An antibody against a halobacterial DUF4198 protein

This site posed a problem of mixed chemistry: aromatic and aliphatic side chains lay on strands among charges of both signs. A binder had to cover greasy surface without burying charges unpaired. The target was a DUF4198 domain-containing protein from Halobacteria, possibly just one domain of it, and the binder was an antibody Fv.

Target: MLTTHIKVDRQLVLETDRDDATVGDTVTVRVRDDWNRPVEGATIRTERGEHRTDESGRCRLTFREPGFWTLVAVKPSTDRVAYEPGRLLLRVASGSSSPRVVR

Starting design: VH: QVQLQQSGPGLVKPSGTLSLTCAVSGASITSSALWSWVRQSPGRGLEWIGGIFLGGDTFYSPSLKSRVTMSVDQPKNQFSLHLTSVTAADTAVYYCARWDPEGDYWGQGTLVTVSS VL: DIQLTQSPSSLSVSVGDRVTITCRASQAIGLFLAWYQQKPGKAPKLLLYAADILQSGVPSRFSGSGSGTDFTLTISSLQPEDFATYYCQHNSRSTFFGGGTKVEIK

This is the structural model for those sequences.
Amino acid sequence: MLTTHIKVDRQLVLETDRDDATVGDTVTVRVRDDWNRPVEGATIRTERGEHRTDESGRCRLTFREPGFWTLVAVKPSTDRVAYEPGRLLLRVASGSSSPRVVR
Amino acid sequence: QVQLQQSGPGLVKPSGTLSLTCAVSGASITSSALWSWVRQSPGRGLEWIGGIFLGGDTFYSPSLKSRVTMSVDQPKNQFSLHLTSVTAADTAVYYCARWDPEGDYWGQGTLVTVSS
Amino acid sequence: DIQLTQSPSSLSVSVGDRVTITCRASQAIGLFLAWYQQKPGKAPKLLLYAADILQSGVPSRFSGSGSGTDFTLTISSLQPEDFATYYCQHNSRSTFFGGGTKVEIK
């Protein structure tokens, strides 16, 4: 049987379960495609490491340093699907706000 | 579509304050993006000055952080750069920029000359 | 602070040449290096991010490689519109630029 050479392009999109994160929080990142289907086995790259998505397209990340973080999602293409990388900027606040002084 | 329009004076006296504003259209300044200032001079190339994330928190280049502040005017959908105690070394083309997953958007650039 | 050192600082090349530009980081930055093209009087234009990911709309003759501290931008067959200055950039938790590489007509 001849394998077809037609590939479907799927654009990876990253989403997070919260608008704000702080150092030490666990953030759930979801990877889906541009048809809103979860993407299992995608790799989420950060400056500090790589993480894989589960069957629901999710993985949990904890950030140890404050600042803005670039997340990049990739998945190797198959003979039927070309995955286009996605990226997301996530803000991580320091865990210390200015404490209120109560007299 | 997202557009960035810069404004501000092109001439600043030594020891004065450089002030530039970037007006944003096609997106909210509080959207999930990094709203940045970058400068470029013939001798130093491109240099990131700092940025505003999610319309509030600021991040400054370590080399400039003692002299730089940034602010947001949410009603006008604008963000601004202030660089104090300027010298001739601060003469450069200044760009505002938005960096996000959908691509880069840059202002038109403003040449600021520091001269008596 | 991270220092990015580009080499060479300039190149004289002909249309059709294969061009290779390098960027070295003073400490490991993983894959978080981008490449920009800039023409005189214009803002920089993103070519690649995360070392080897081509920005949408950028011709496939541009490619990137590397990880850690050593990164390369390659133009497989230079076109007339590719004469420009090229910058590397580290952009994750803070942003640093290389000094640039000017690619000029021989």
């Amino acid at each position: 049987m001849l394998t077809t050479h037609i590939k479907v392009d799927r654009q990876l999109v990253l989403e997070t379960d919260r608008d704000d994160a702080t150092v030490g929080d666990t953030v759930t990142v979801r990877v889906r495609d541009d048809w809103n289907r979860p993407v299992e086995g995608a790799t989420i790259r950060t400056e500090r490491g790589e993480h894989r998505t589960d069957e629901s397209g999710r993985c949990r990340l904890t950030f140890r340093e404050p600042g803005f973080w670039t997340l990049v999602a990739v998945k190797p293409s198959t003979d039927r699907v070309a995955y286009e990388p996605g990226r997301l900027l996530l803000r991580v606040a320091s865990g210390s706000s200015s404490p209120r002084v109560v007299r | 579509q997202v557009q960035l329009q810069q404004s501000g004076p092109g001439l600043v006296k030594p020891s004065g304050t450089l002030s530039l504003t970037c007006a944003v259209s096609g997106a909210s300044i509080t959207s999930s993006a990094l709203w940045s200032w970058v400068r470029q001079s013939p001798g130093r190339g491109l240099e990131w000055i700092g940025g505003i994330f999610l319309g509030g928190d600021t991040f400054y280049s370590p080399s400039l952080k003692s002299r730089v502040t940034m602010s947001v005017d949410q009603p006008k959908n604008q963000f601004s750069l202030h660089l104090t105690s300027v010298t001739a070394a601060d003469t450069a083309v200044y760009y505002c920029a938005r960096w996000d997953p959908e691509g880069d958007y840059w202002g038109q650039g403003t040449l600021v000359t520091v001269s008596s | 602070d991270i220092q990015l050192t580009q080499s060479p600082s300039s190149l004289s090349v002909s249309v059709g040449d294969r061009v290779t530009i390098t960027c070295r980081a003073s400490q490991a930055i993983g894959l978080f290096l981008a490449w920009y093209q800039q023409k005189p009087g214009k803002a920089p234009k993103l070519l690649l991010y995360a070392a080897d990911i081509l920005q949408s709309g950028v011709p496939s003759r541009f490619s990137g490689s590397g990880s850690g501290t050593d990164f390369t931008l390659t133009i497989s067959s230079l076109q007339p519109e590719d004469f420009a200055t090229y910058y590397c950039q580290h952009n994750s938790r803070s942003t640093f630029f290389g000094g640039g590489t000017k690619v000029e007509i021989k």

All structures and binding effects here were computed, not measured, and may be mistaken. Binder residues are marked HC (heavy chain) or LC (light chain) and numbered sequentially along each chain; unmarked residues belong to the target. Each round was compared with the parent sequence, the best design up to then.

Round 1 combined HC p.Gly56Tyr in CDR-H2 with HC p.Glu102Asn in CDR-H3. The starting design had no reliable pose from which to read contacts. The pair was predicted to be helpful and entered the parent sequence. HC Tyr56 grazed Arg91 and HC Asn102 made no lasting contact, which left the gain unexplained.

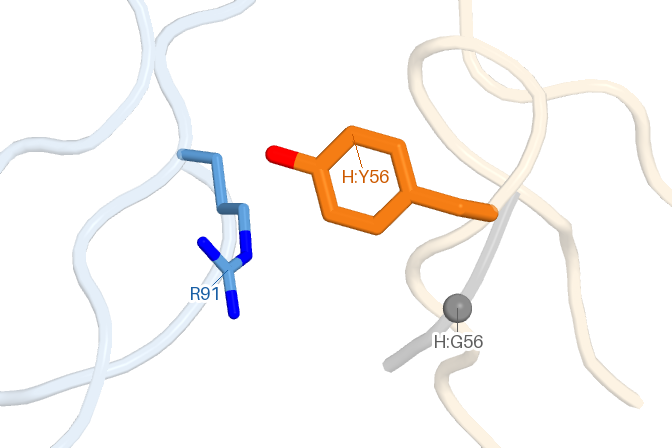
HC p.Gly56Tyr near Arg91, with the old side chain gray, the new one orange and target residues blue. Dashes in these pictures mark polar contacts in a single prediction; some don't hold up in repeat predictions, and the text doesn't count them.

Round 2 tried HC p.Phe53Arg, replacing a CDR-H2 ring that lay against Phe68, Leu89 and Arg91. It was predicted to be very harmful. The variant could not be placed with confidence, probably because a positive charge suited neither the greasy patch nor nearby Arg91.

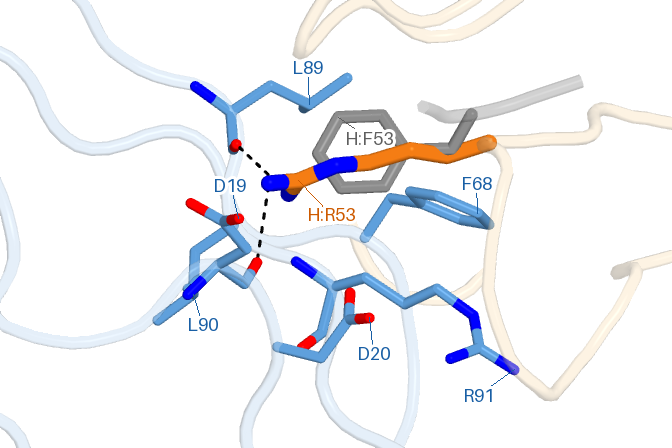
HC p.Phe53Arg near Phe68, Leu89 and Arg91.

In round 3, HC p.Phe53Asn replaced the same ring, and HC p.Tyr56Ile replaced the tyrosine grazing Arg91. Together they were predicted to be very harmful. Again no dependable pose emerged. Lost aromatic packing was a plausible cause, though either mutation could have contributed.

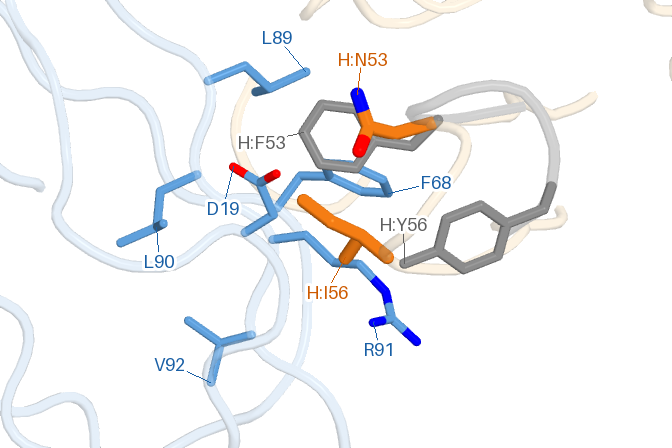
HC p.Phe53Asn and HC p.Tyr56Ile, laid onto the earlier pose near Phe68, Leu89 and Arg91.

Round 4 introduced LC p.Phe32Met in CDR-L1, where the ring touched Arg45, Thr46, Glu47 and Thr70. This was predicted to be very helpful and was kept. The methionine contacted Val72 instead of Thr70 and retained the others, so a flexible chain may have fitted better than a rigid ring. Elsewhere, LC Asp52 gained a salt bridge to Arg45 and HC Tyr56 a hydrogen bond to Arg100, while HC Leu54 left Asp19 and LC Ser92 stopped bonding to Glu47.

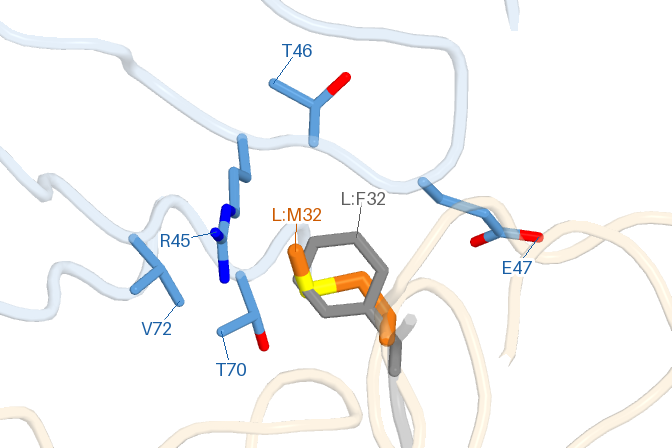
LC p.Phe32Met beside Arg45, Thr46, Glu47, Thr70 and Val72.

Round 5 paired HC p.Phe59Tyr, at a CDR-H2 ring touching Phe68 and Arg91, with LC p.Ser92Leu, at a CDR-L3 serine hydrogen-bonded to the Thr70 backbone. The result was predicted to be very harmful. The tyrosine touched only Phe68. The leucine met Glu47, Phe68, Trp69 and Thr70, but the bonds from LC positions 91 and 92 to Thr70 vanished, as did HC Tyr56's hold on Arg100. Added packing apparently could not replace those interactions.

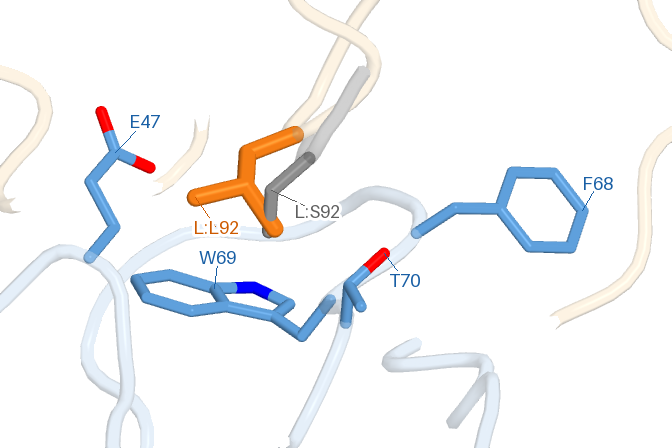
LC p.Ser92Leu beside Glu47, Phe68, Trp69 and Thr70.

Round 6 made LC p.Ala28Leu, at a residue brushing Glu47 and Arg48, and LC p.Arg93Gly. That CDR-L3 arginine, although close to Arg48, formed salt bridges with Glu47 and Glu65, packed against Trp69 and bonded backbone to backbone with Phe68. The combination was predicted to be very harmful. The glycine kept only the backbone bond, the leucine had no stable contact, and LC Asn91 released Thr70. Losing the salt bridges seemed the likeliest cause.

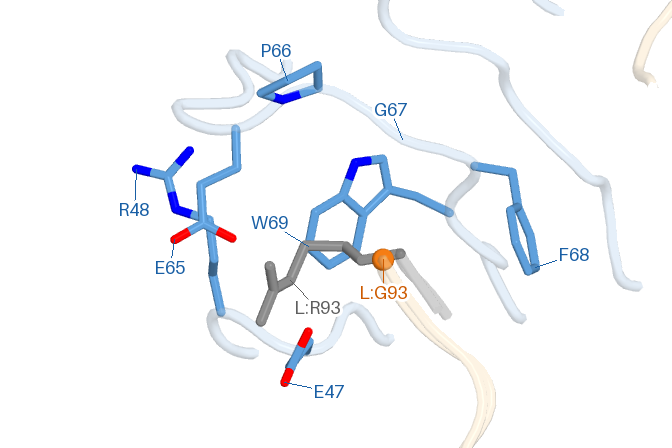
LC p.Arg93Gly near Glu47, Glu65, Phe68 and Trp69.

Round 7 brought HC p.Pro101Asn, at a CDR-H3 proline resting on Arg87, and LC p.Asn91Asp, at a residue whose backbone bonded to Thr70. Predicted to be helpful, both joined the parent sequence. LC Asp91 kept that bond, while HC Asn101 packed against Arg87 and Leu88 and hydrogen-bonded to the Leu89 backbone. An amide can donate a hydrogen bond where proline cannot, which may have outweighed the loss of HC Phe53's contact with Leu89 and HC Tyr56's bond to Arg100.

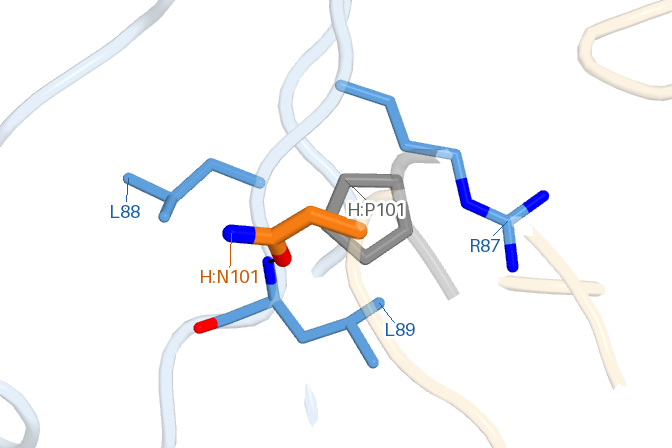
HC p.Pro101Asn beside Arg87, Leu88 and Leu89.

Round 8 tested LC p.Ser92Glu at the serine bonded to the Thr70 backbone. Alone, it was predicted to be very harmful. The glutamate kept the bond and touched Trp69, but sat near Glu47, which lost its hydrogen bond with LC His90. Repulsion and crowding were likely reasons; like the earlier leucine, it was larger than serine.

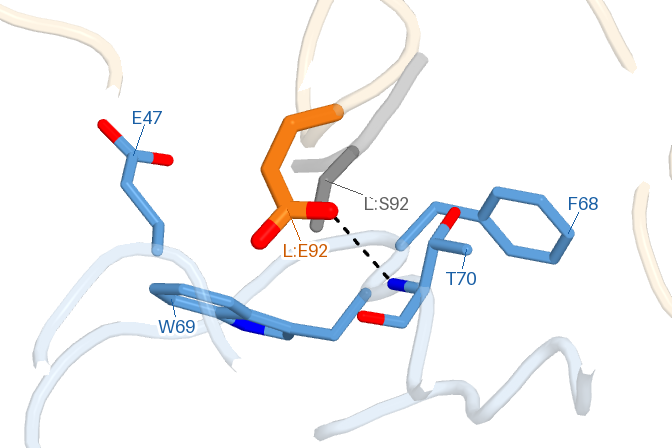
LC p.Ser92Glu beside Glu47, Trp69 and Thr70.

In round 9, LC p.Ser94Tyr and LC p.Thr95Leu replaced CDR-L3 residues that lacked steady target contacts. They were predicted to be harmless, with no real gain, and were dropped. The leucine only skimmed Phe68 and the tyrosine remained unengaged, suggesting that both lay outside the core interface.

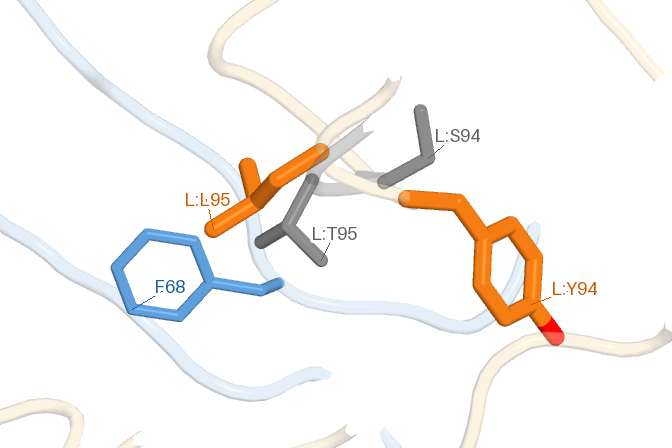
LC p.Ser94Tyr and LC p.Thr95Leu, with Phe68.

Round 10 joined HC p.Gly103Phe, at a CDR-H3 glycine just reaching Arg87, to LC p.Met32Arg, at the methionine then touching Arg45, Thr46, Glu47, Thr70 and Val72. This pairing was predicted to be very harmful, and no trustworthy pose remained. A positive charge beside Arg45 or bulk in place of glycine could each have been responsible.

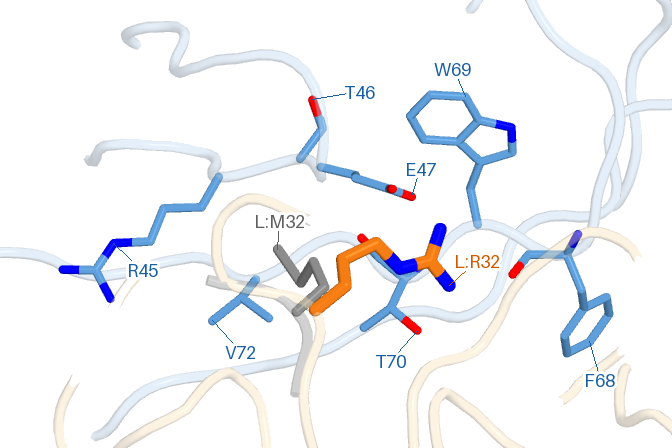
LC p.Met32Arg, laid onto the earlier pose near Arg45, Glu47 and Val72.

Round 11 took LC p.Ser94Tyr alone, again replacing the unengaged serine. It was predicted to be harmless and was not retained. HC Phe53 picked up Leu89 and HC Phe59 picked up Gly67, but the tyrosine itself found no partner, probably explaining the indifference.

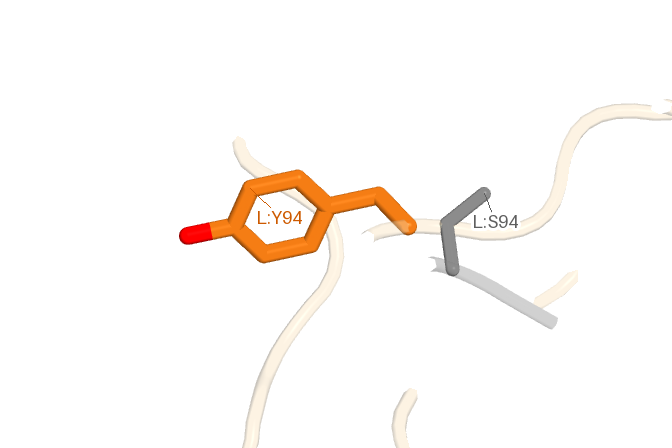
LC p.Ser94Tyr, with no target residue near enough to draw.

Round 12 repeated HC p.Phe53Arg on the newer parent sequence, where the ring touched Phe68 and Arg91. This time the mutation was predicted to be harmful, though less severely. The arginine held Phe68 but lost Arg91, as might be expected between like charges.

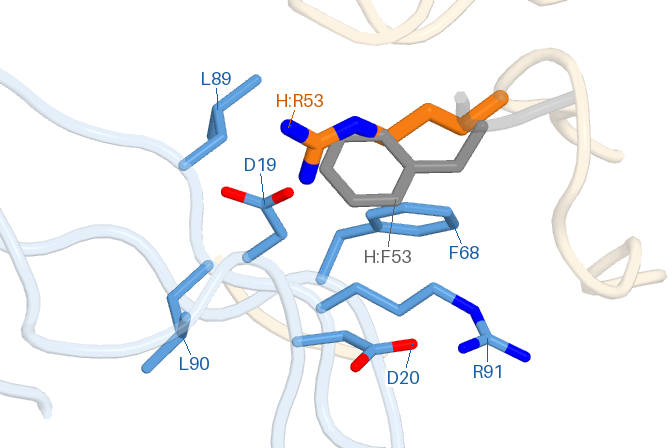
HC p.Phe53Arg near Phe68, Leu89 and Arg91.

Round 13 combined HC p.Gly103Asp, at the glycine grazing Arg87, with LC p.Asp91Asn, a reversion at the residue backbone-bonded to Thr70. The two were predicted to be harmful. Both contacts persisted, but the bonds from HC Asn101 to Leu89 and from LC His90 to Glu47 disappeared. Replacing glycine might have distorted CDR-H3, although neither mutation was isolated.

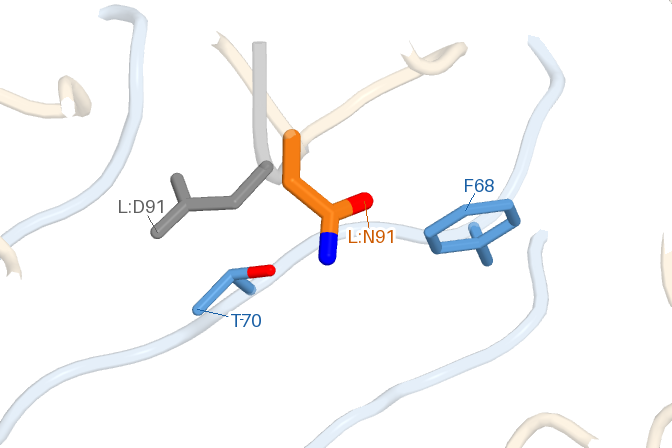
LC p.Asp91Asn near Phe68 and Thr70.

With HC p.Phe53Trp, round 14 enlarged the ring lying against Phe68 and Arg91. The swap was predicted to be harmless, and phenylalanine stayed. Tryptophan kept both contacts and added Leu89, suggesting that aromatic character mattered more than ring size.

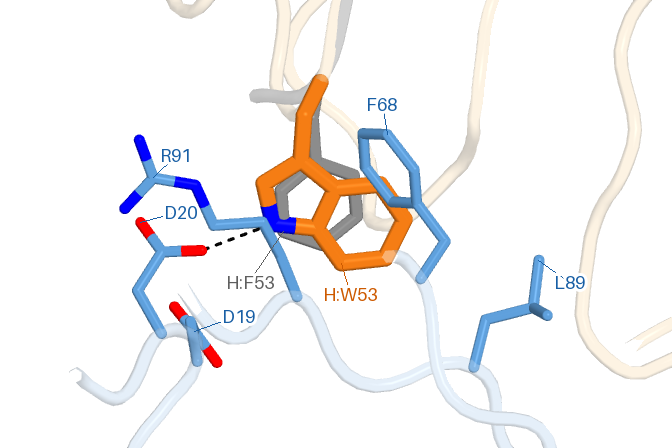
HC p.Phe53Trp beside Phe68, Leu89 and Arg91.

Round 15 coupled HC p.Phe53Arg, at that same ring, with HC p.Asp57Lys, at a CDR-H2 aspartate salt-bridged to Arg91. The double mutation was predicted to be harmful. The arginine bonded to the backbones of Asp19 and Leu89, and the lysine's backbone bonded to Arg91. These bonds, plus some new packing nearby, apparently did not repay the lost ring and salt bridge.

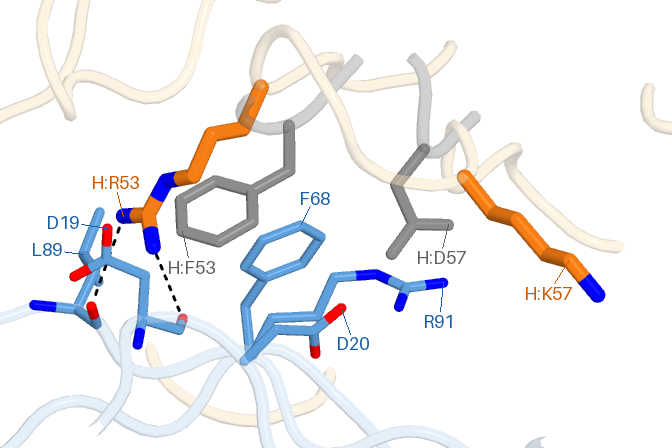
HC p.Phe53Arg and HC p.Asp57Lys near Asp19, Leu89 and Arg91.

Round 16 tried HC p.Phe53Tyr, at the ring on Phe68 and Arg91, alongside LC p.Gly30Ala, at a CDR-L1 glycine brushing Glu47. Both together were predicted to be harmless, and neither was adopted. The tyrosine preserved the packing and bonded to the Asp19 backbone, while the alanine settled against Glu47. Once more, keeping a ring seemed sufficient.

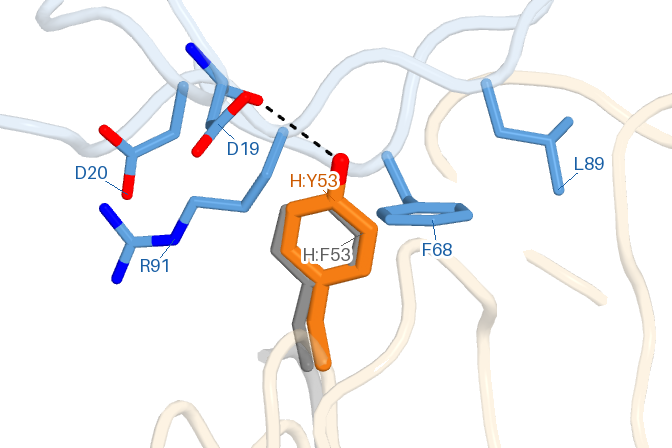
HC p.Phe53Tyr near Asp19, Phe68 and Arg91.

Round 17 made HC p.Phe59Asp, at a ring then touching only Arg91, and LC p.Asp91Ser, at the residue backbone-bonded to Thr70. The pair was predicted to be helpful and became part of the parent sequence. LC Ser91 kept the bond, and HC Asp59 touched Phe68 and formed a salt bridge with Arg91. HC Trp48 also reached Phe68, HC Phe53 regained Leu89, and the HC Asn102 backbone bonded to Arg87. Charge pairing was a plausible reason, but the serine may have shared the credit.

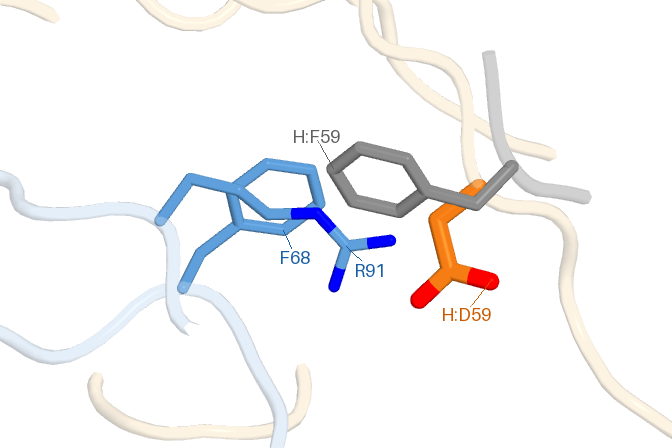
HC p.Phe59Asp beside Phe68 and Arg91.

Round 18 placed HC p.Ser32Lys in CDR-H1, where the serine had no regular target contact. It was predicted to be harmless and was left out. The lysine formed a salt bridge with Asp19, perhaps too exposed to water to add much.

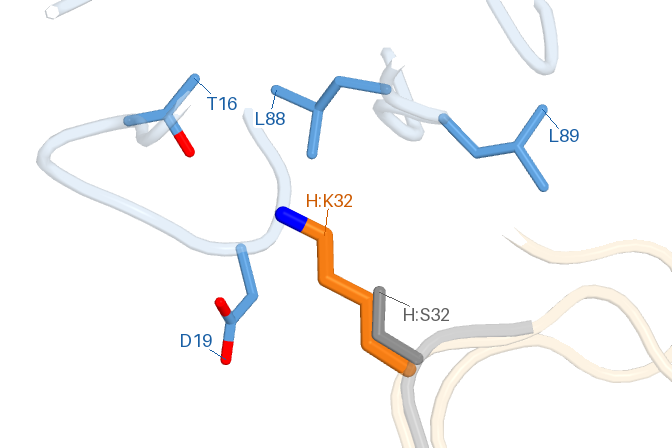
HC p.Ser32Lys near Thr16, Asp19, Leu88 and Leu89.

The best design overall came from round 17. It carried HC p.Gly56Tyr, HC p.Phe59Asp, HC p.Pro101Asn, HC p.Glu102Asn, LC p.Phe32Met and LC p.Asn91Ser. Its interface was modelled with confidence, and it was predicted to be a large improvement on the start.

Final design: VH: QVQLQQSGPGLVKPSGTLSLTCAVSGASITSSALWSWVRQSPGRGLEWIGGIFLGYDTDYSPSLKSRVTMSVDQPKNQFSLHLTSVTAADTAVYYCARWDNNGDYWGQGTLVTVSS VL: DIQLTQSPSSLSVSVGDRVTITCRASQAIGLMLAWYQQKPGKAPKLLLYAADILQSGVPSRFSGSGSGTDFTLTISSLQPEDFATYYCQHSSRSTFFGGGTKVEIK

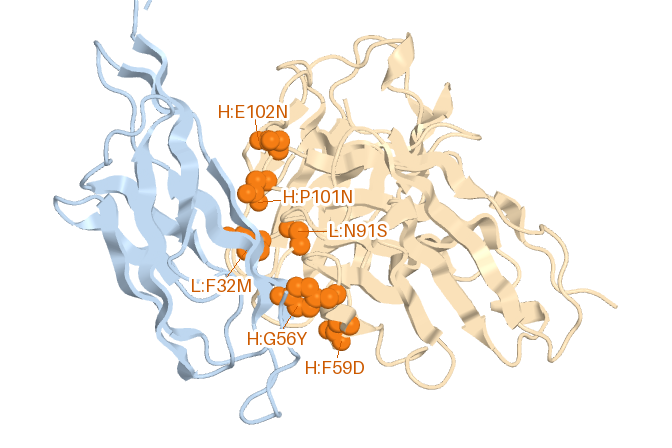
The final complex, with the target pale blue, the binder pale orange and side chains differing from the start as orange spheres.

On the heavy chain, the predictions favored an aromatic ring at HC 53 against Phe68, Leu89 and Arg91, acids at HC 57 and HC 59 beside Arg91, and asparagine at HC 101 along the Arg87–Leu89 strand. On the light chain, they favored flexible, uncharged methionine at LC 32 between Arg45 and Val72, small serines at LC 91 and LC 92 bonded to Thr70, and arginine at LC 93 pairing with Glu47 and Glu65. The support for HC 57, HC 59, HC 101, LC 91 and LC 93 came from paired mutations and contacts, so it was less direct.

The predictions argued against positive charge near Arg91, an acid or added bulk at LC 92 and, more tentatively, arginine at LC 32 or replacing HC Gly103. Extra contacts at the rim brought no predicted gain.